Q: What surface does this nanobody cover on its target, a thiol:disulfide interchange protein from Gammaproteobacteria?

The target sequence is: MIKKVLITMTLGALMTTGAMAKEKVDLKYFNETFQGVTVKNISESEIKGIYQVEIEEIAQPIYVSKDGKYMFEGHLIDLVNKESLTDNYAKKMKKAIIDDISEDDMVVYKAKNEKHKITVFTDVDCPYCQMLHKDVKDYNDNGVTVRYMAYPRTGIPSVGYNHLVSVWCSDDKPKALTDAKNGRSVKNATCANSPVSNQFDIGMKLGVQGTPAIFLEDGTMLGGYLPYKQLLMQLDR

The starting nanobody is: QVQLQESGGGLVQAGGSLRLSCAASGNTYSNMYLGWYRQAPGKEREFVAAITIKGSTNYADSVKGRFTISRDNAKNTVYLQMNSLKPEDTAVYYCASNRGLYWGQGTQVTVSS

Predicted complex (target, then binder):
Amino acid sequence: MIKKVLITMTLGALMTTGAMAKEKVDLKYFNETFQGVTVKNISESEIKGIYQVEIEEIAQPIYVSKDGKYMFEGHLIDLVNKESLTDNYAKKMKKAIIDDISEDDMVVYKAKNEKHKITVFTDVDCPYCQMLHKDVKDYNDNGVTVRYMAYPRTGIPSVGYNHLVSVWCSDDKPKALTDAKNGRSVKNATCANSPVSNQFDIGMKLGVQGTPAIFLEDGTMLGGYLPYKQLLMQLDR
Amino acid sequence: QVQLQESGGGLVQAGGSLRLSCAASGNTYSNMYLGWYRQAPGKEREFVAAITIKGSTNYADSVKGRFTISRDNAKNTVYLQMNSLKPEDTAVYYCASNRGLYWGQGTQVTVSS
């Protein structure tokens, strides 16, 4: 009896919640349609028989029927609690990605008494990015560390990409970024392991479609520039 | 919704080259796997080349070594560089997303002898 219960995975099953094989989703048509994506996780949604599929390439779930013949994307809304379950799920995915990024590759403006940190995808000659950068001292004075990630909006190769590489490959990255955003010359620089293209790829994975894109520590993405007082109010909630 | 817009077709001499472009718009998942198909008069539509969002490529045997697919993810655009063109490459070339979930209108390629 006890060995049969252990063989029926009474202990092992409790360790793998979302990956349990109790109802296997058929991914044949999904994998044929979306060539080259990597499925990370599958779990049943709040709607029985509908499964949310996480892929490595995009931090947003897609919904698939158990037989794998139907899919949709969009928002699953909890009408009782008045919240987007899809947004909550995507926020956790985005948090995990952001938490895994090394600060060594970022341009960091550290607060003296850090209470919060934000991660900002930025470009050099983006007017709203320049407006946000004028607020960085106020953020730091109010306990908010600002961590910049490069996002060349015009793609690679481009003049904007080369400017970002010069900043990220400079000896004093915070000074170089501030100079560039104020329209001052930045010494041309390259480095063998420039993180700019990888940071651009991470931005696209997170759903960044323009700059500035602000991520809170919980994975919430804000829809562009906010004046610093307004952002501080969201952080203290 | 998803829209695919081809360009770059035309008339070319055998042995010549053309570069096709396809600008894709729409949601994130619609453009994960972009490719080219072609249809000659009286024949079924056939696969030519495709590329994943990570840049991995796949080619039909008839075009390997002559055609090169590439993409620019920031512009959401896929390209087909067609070299050493042959009369049998004459067809309407269609851009497709996700193995034919969405199709462009097509662009004519004509290779003269």
């Amino acid at each position: 009896m006890i060995k049969k219960v252990l063989i029926t995975m009474t202990l092992g099953a409790l360790m793998t919640t979302g990956a349990m094989a109790k109802e296997k989703v058929d991914l044949k048509y999904f994998n044929e349609t979306f060539q080259g994506v990597t499925v990370k996780n599958i779990s049943e949604s709040e709607i029985k028989g509908i499964y949310q599929v996480e892929i490595e390439e995009i931090a947003q779930p897609i919904y698939v029927s158990k037989d794998g013949k139907y899919m949709f994307e969009g928002h699953l809304i909890d009408l009782v609690n008045k919240e987007s379950l899809t947004d909550n799920y995507a926020k956790k995915m985005k948090k995990a990605i952001i938490d895994d990024i090394s600060e060594d590759d970022m341009v960091v403006y550290k607060a003296k008494n850090e209470k919060h940190k934000i991660t900002v995808f930025t470009d050099v000659d983006c007017p709203y990015c320049q407006m946000l950068h004028k607020d960085v001292k106020d953020y730091n004075d109010n306990g908010v560390t600002v961590r910049y990630m490069a996002y060349p909006r015009t793609g690679i190769p481009s003049v904007g990409y080369n400017h970002l590489v010069s900043v990220w490959c400079s000896d004093d990255k915070p000074k170089a970024l501030t100079d560039a955003k104020n329209g001052r010359s930045v010494k041309n620089a390259t480095c063998a392991n420039s993180p700019v293209s990888n940071q651009f790829d991470i931005g696209m994975k997170l759903g960044v479609q323009g700059t500035p894109a602000i991520f809170l520590e919980d994975g919430t993405m804000l829809g562009g520039y906010l004046p610093y007082k307004q952002l501080l109010m969201q952080l203290d909630r | 919704q998803v829209q695919l817009q081809e360009s770059g077709g035309g008339l070319v001499q055998a042995g010549g080259s053309l570069r096709l472009s396809c600008a894709a718009s729409g949601n994130t998942y619609s453009n994960m796997y972009l490719g080219w198909y072609r249809q000659a008069p009286g024949k079924e539509r056939e696969f030519v080349a495709a590329i994943t969002i990570k840049g991995s490529t796949n080619y039909a045997d008839s075009v390997k070594g002559r055609f090169t697919i590439s993409r620019d993810n920031a512009k959401n655009t896929v390209y087909l560089q067609m070299n050493s063109l042959k009369p049998e490459d004459t067809a309407v070339y269609y851009c497709a997303s996700n193995r034919g979930l969405y199709w462009g209108q097509g662009t004519q390629v004509t290779v003269s002898s």

A: It covers a hydrophobic patch around the target's Phe34, Ile55, Ile58 and Ile62, bordered by Gln35 and several glutamates. Numbering runs sequentially along each chain, without an antibody scheme. All structures and binding effects here are predictions from computer-modelled interfaces, not measurements.

Q: What does Tyr29Trp do in the binder's CDR1?

A: Tyr29 contacts the target's Ile55, Ile62 and Glu73 and hydrogen-bonds to the Gln60 backbone. With tryptophan, predicted affinity is higher. The larger ring keeps Ile55 and Ile62 and reaches Phe30, Phe34, Ile58 and Pro61, probably filling the hydrophobic patch more completely. This design becomes the template, the best so far and the base for further edits.

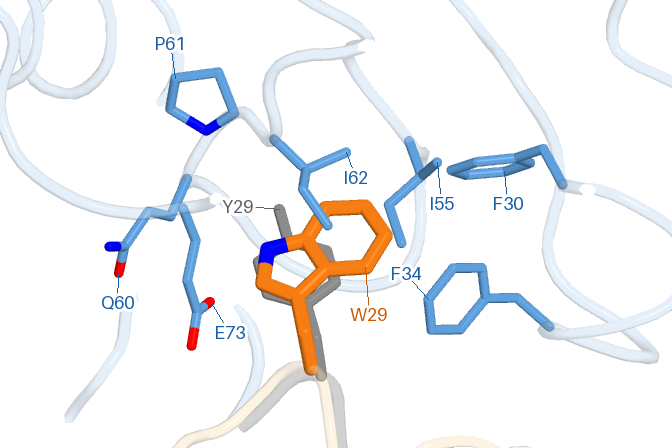
Tyr29Trp near Phe30, Phe34, Ile55 and Ile62, with the old side chain gray, the new one orange and target residues blue. Each close-up shows one of several predicted models, with close polar atoms joined by dashes; the text goes by what most predictions agree on, which may be fewer bonds.

Q: And Lys54Ser, in CDR2?

A: Lys54 forms salt bridges with the target's Glu56 and Glu57. The serine design ranks far worse and has no reliable pose. A short, neutral side chain presumably cannot replace a long, positive one at this acidic edge.

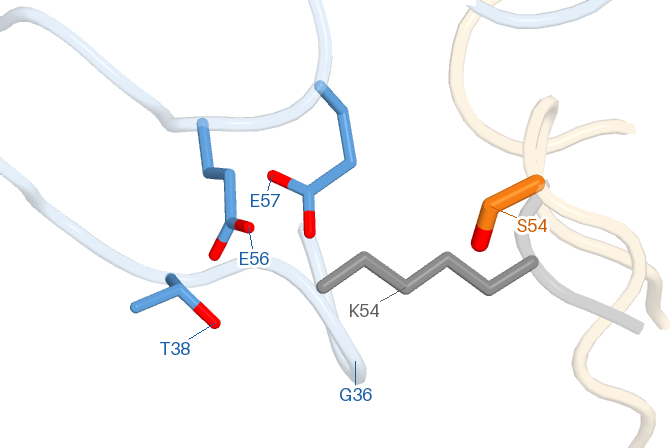
Lys54Ser beside the target's Glu56 and Glu57.

Q: What about Thr52Met in the same loop?

A: Thr52 rests against the target's Gly36. Predicted binding is greatly reduced, and the binder's placement becomes uncertain. Contact with glycine means a close approach to the backbone, which may leave no room for methionine.

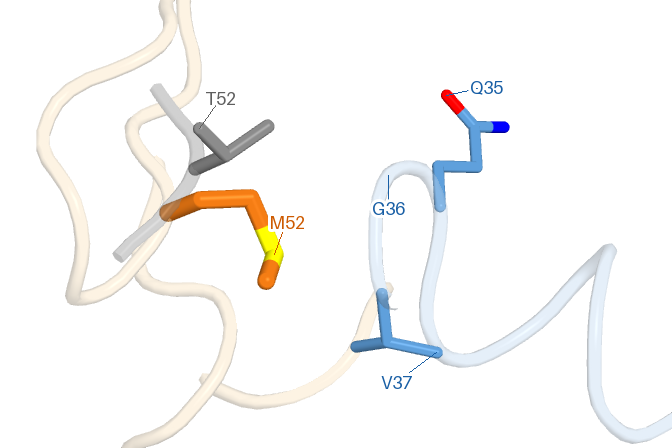
Thr52Met with the target's Gln35, Gly36 and Val37.

Q: How does Arg99Asn fare in CDR3?

A: Arg99 hydrogen-bonds to the backbone of the target's Glu32 and lies against Gln35. The edited design is predicted to bind more tightly. Asn99 keeps the backbone bond but leaves Gln35, which now hydrogen-bonds to the binder's Tyr33. The shorter side chain may make room for that pairing. Asn99 joins the template.

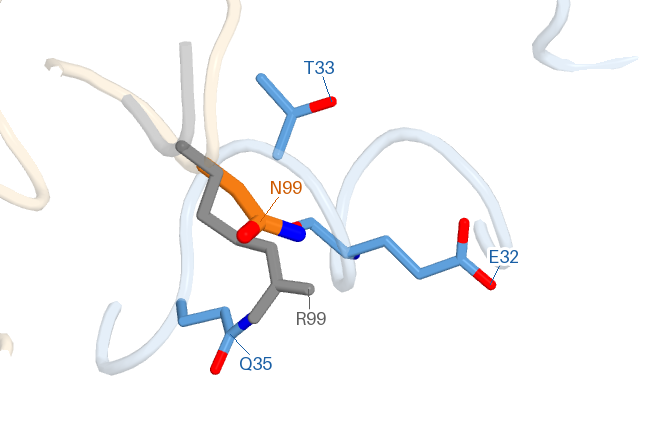
Arg99Asn near the target's Glu32, Thr33 and Gln35.

Q: What comes of Thr28Ala + Met32Val in CDR1?

A: Thr28 touches the target's Ile58, while Met32 contacts Phe34, Val37, Ile55 and Ile58. Predicted binding is improved. Ala28 only grazes Ile58 and Val32 retains just Phe34, so the contacts do not explain the gain. Smaller residues might let the loop settle around Trp29, but neither edit can be credited separately. Both are carried forward.

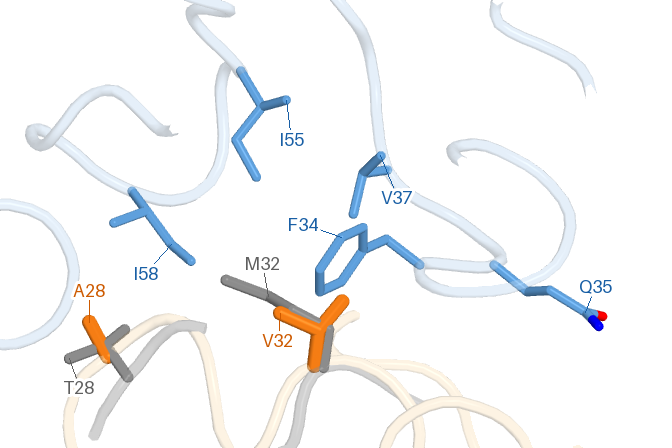
Thr28Ala + Met32Val with the target's Phe34, Val37, Ile55 and Ile58.

Q: What if the template then takes Val32Gln?

A: Val32 sits against the target's Phe34. With glutamine, predicted affinity is much lower, and no dependable pose emerges. Methionine is about as long and is accommodated, so the likelier problem is a polar amide in hydrophobic surroundings.

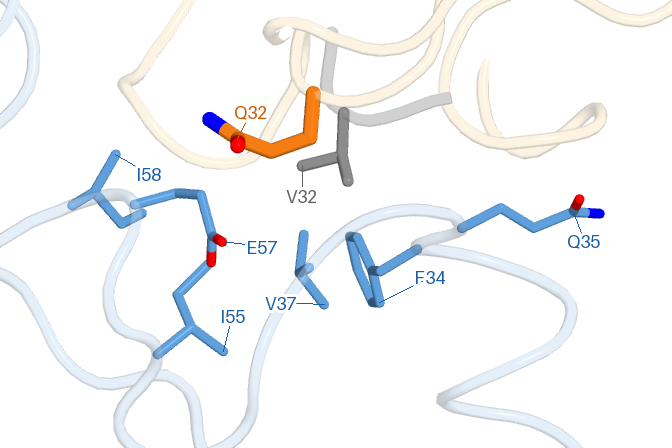
Val32Gln near the target's Phe34, Val37 and Ile55.

Q: How about Trp29Ile + Ile53Ala, spanning CDR1 and CDR2?

A: In the template, Trp29 spans the hydrophobic patch and hydrogen-bonds to the target's Gln60 backbone, while Ile53 contacts Glu57 and Ile58. The pair ranks far worse. Ile29 reaches only Phe34, Ile62 and Glu73, Ala53 has no lasting contact, and the binder's Lys54 stops packing against Glu57. New contacts from Val32 to the target's Val37 and from Leu101 to its Phe34 apparently cannot compensate, though each edit's share of the loss is unknown.

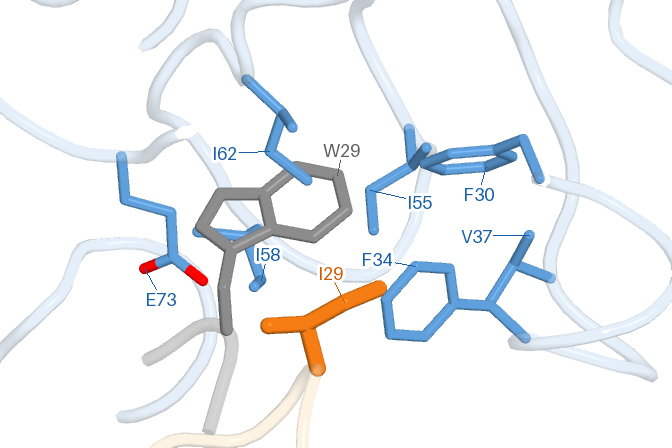
Trp29Ile with the target's Phe30, Phe34, Ile62 and Glu73.

Q: What happens with Asn31Leu in CDR1?

A: Asn31 makes no consistent contact with the target. Predicted binding is essentially unchanged. Leucine finds no partner either, probably because this position lies outside the interface, and the binder's Leu101 loses touch with the target's Thr33 at no evident cost. The template keeps Asn31.

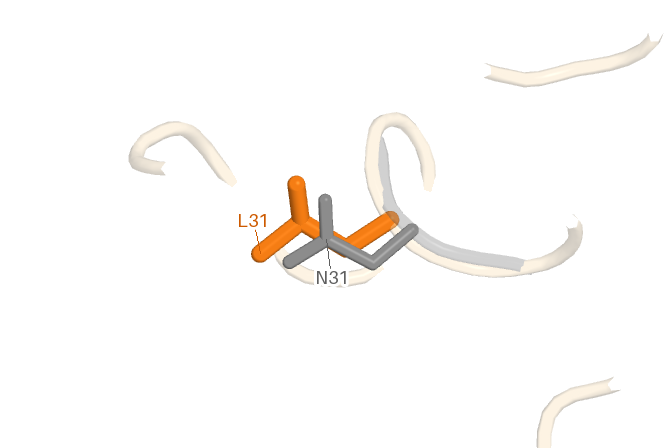
Asn31Leu, with no target residue close enough to draw.

Q: And Val32Trp?

A: This again replaces the valine touching the target's Phe34. The design is predicted to bind far more weakly, and its position on the target is unresolved. Tryptophan is probably too bulky beside Trp29. Together with the glutamine result, this suggests that position 32 needs a nonpolar side chain of modest bulk.

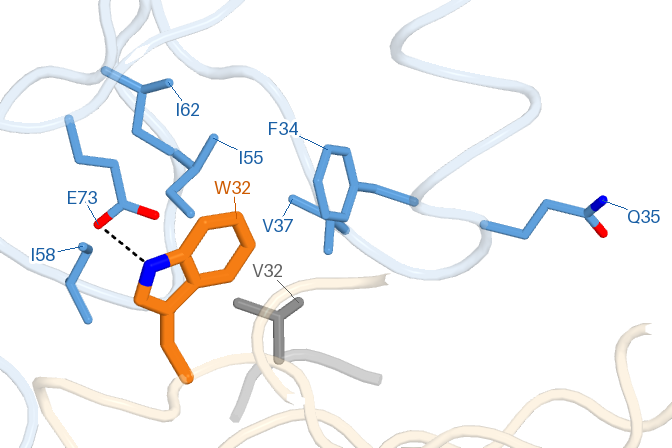
Val32Trp among the target's Phe34, Val37, Ile55 and Ile58.

Q: What does Trp29Arg + Tyr33Thr give?

A: Trp29 covers the hydrophobic patch, and Tyr33 both lies against and hydrogen-bonds to the target's Gln35. Predicted binding is sharply reduced, with no trustworthy pose. Arginine would put a charge among nonpolar residues, and threonine may fall short of Gln35. Either could be responsible.

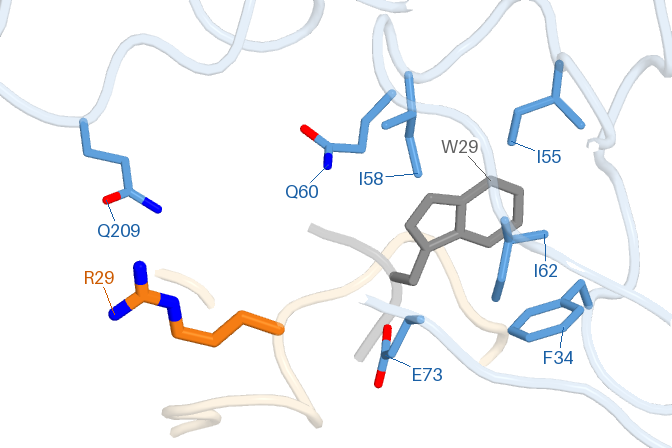
Trp29Arg, overlaid on the earlier design's pose, near the target's Phe34, Ile55, Ile62 and Glu73.

Q: And Trp29Ile + Tyr33Pro at those positions?

A: The same rings are replaced, one from the patch and one from the target's Gln35. This design ranks far worse, and its binding arrangement is unclear. Isoleucine offers less surface than tryptophan, while proline lacks tyrosine's hydroxyl and may distort the backbone. Their effects cannot be separated.

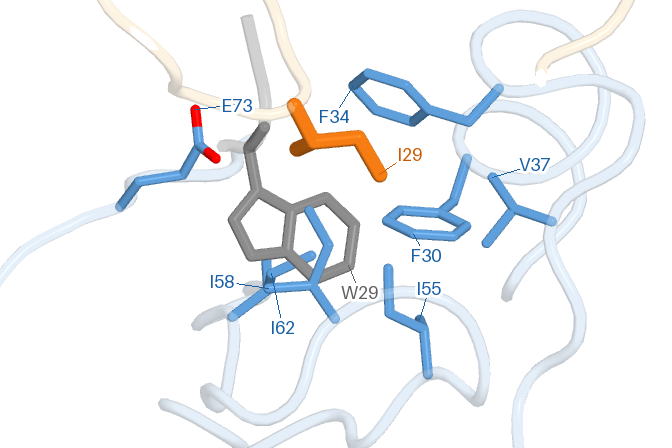
Trp29Ile beside the target's Phe30, Phe34, Ile55 and Ile62.

Q: What is the effect of Asn98Asp in CDR3?

A: Asn98 lies against the target's Phe34. Predicted affinity is much lower. Asp98 still touches Phe34, and the binder's Asn99 gains contact with the target's Thr33, so lost contacts are not the explanation. The shape hardly changes, which points to the cost of placing a negative charge against an aromatic ring, near an acidic border.

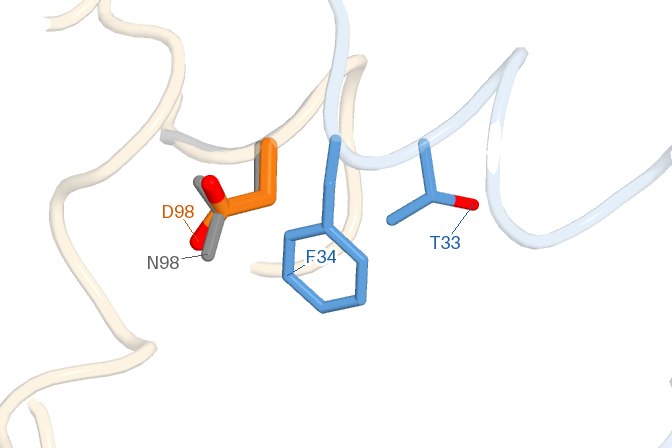
Asn98Asp with the target's Thr33 and Phe34.

Q: How does Leu101Phe do in that loop?

A: Leu101 touches the target's Thr33. With phenylalanine, the design is predicted to bind more weakly. The ring leaves Thr33 and only brushes Met71. Since Asn31Leu loses the Thr33 contact harmlessly, an awkward fit of the larger ring may matter more.

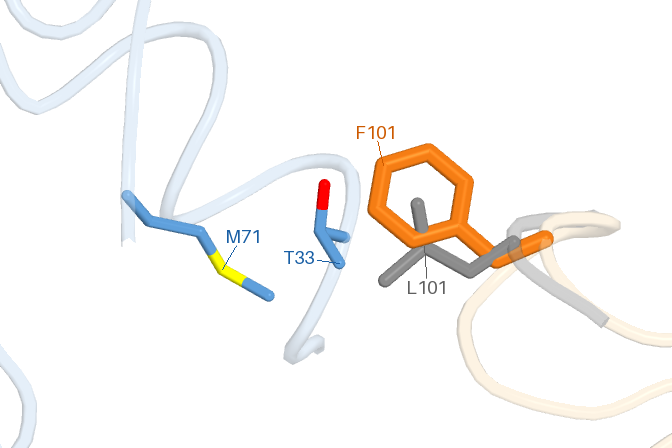
Leu101Phe with the target's Thr33 and Met71.

Q: What about Tyr33Arg + Asn98His?

A: Tyr33 hydrogen-bonds to the target's Gln35, and Asn98 contacts Phe34. Predicted binding is strongly reduced. Arg33 touches Phe34 and Gln35 but lacks the hydrogen bond, while His98 touches Phe34 and Met71. The binder's Val32 gains the target's Ile55, and Leu101 loses Thr33. The missing bond, or charge and crowding around Phe34, could outweigh the added contacts, but neither edit is isolated.

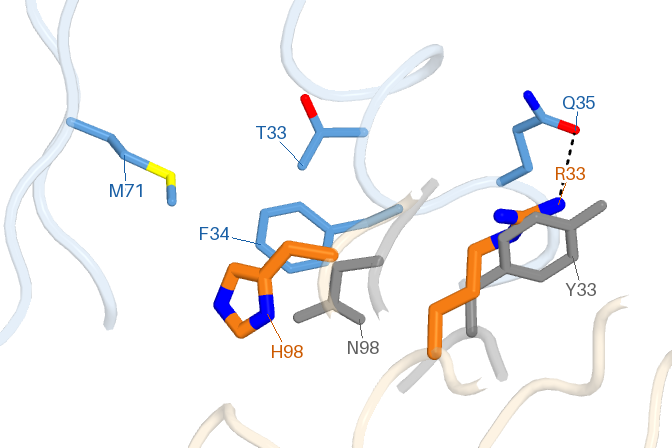
Tyr33Arg + Asn98His near the target's Phe34, Gln35 and Met71.

Q: Which design is best overall?

A: The template carrying Thr28Ala + Tyr29Trp + Met32Val + Arg99Asn. It ranks far better than the start, although confidence in its predicted interface is only moderate.

Its sequence is: QVQLQESGGGLVQAGGSLRLSCAASGNAWSNVYLGWYRQAPGKEREFVAAITIKGSTNYADSVKGRFTISRDNAKNTVYLQMNSLKPEDTAVYYCASNNGLYWGQGTQVTVSS

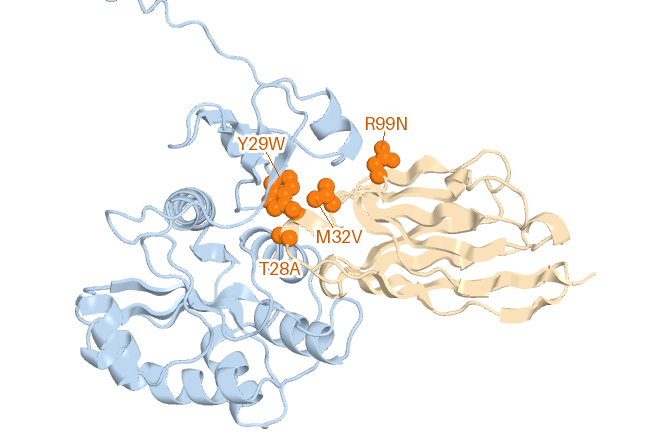
The final complex, with the target pale blue, the binder pale orange and side chains that differ from the start as orange spheres.

Q: So what does this target want from a binder?

A: The predictions favor a large aromatic at binder position 29, with tryptophan covering the target's Phe30, Phe34, Ile55, Ile58, Pro61 and Ile62. Beside the target's Phe34, they favor a modest nonpolar residue at 32 and neutral asparagine at 98. Around the rim, they favor a compact residue at 52 against Gly36, lysine at 54 near Glu57, and asparagine at 99 bonding to the Glu32 backbone. The binder's Ala28, Tyr33 and Ile53 also seem worth keeping, though that evidence comes only from paired edits.

They disfavor a polar or very bulky side chain at 32, a long one at 52, losing the lysine at 54, a negative charge at 98 and phenylalanine at 101. Fit and chemistry appear to matter more than simply touching more of the target.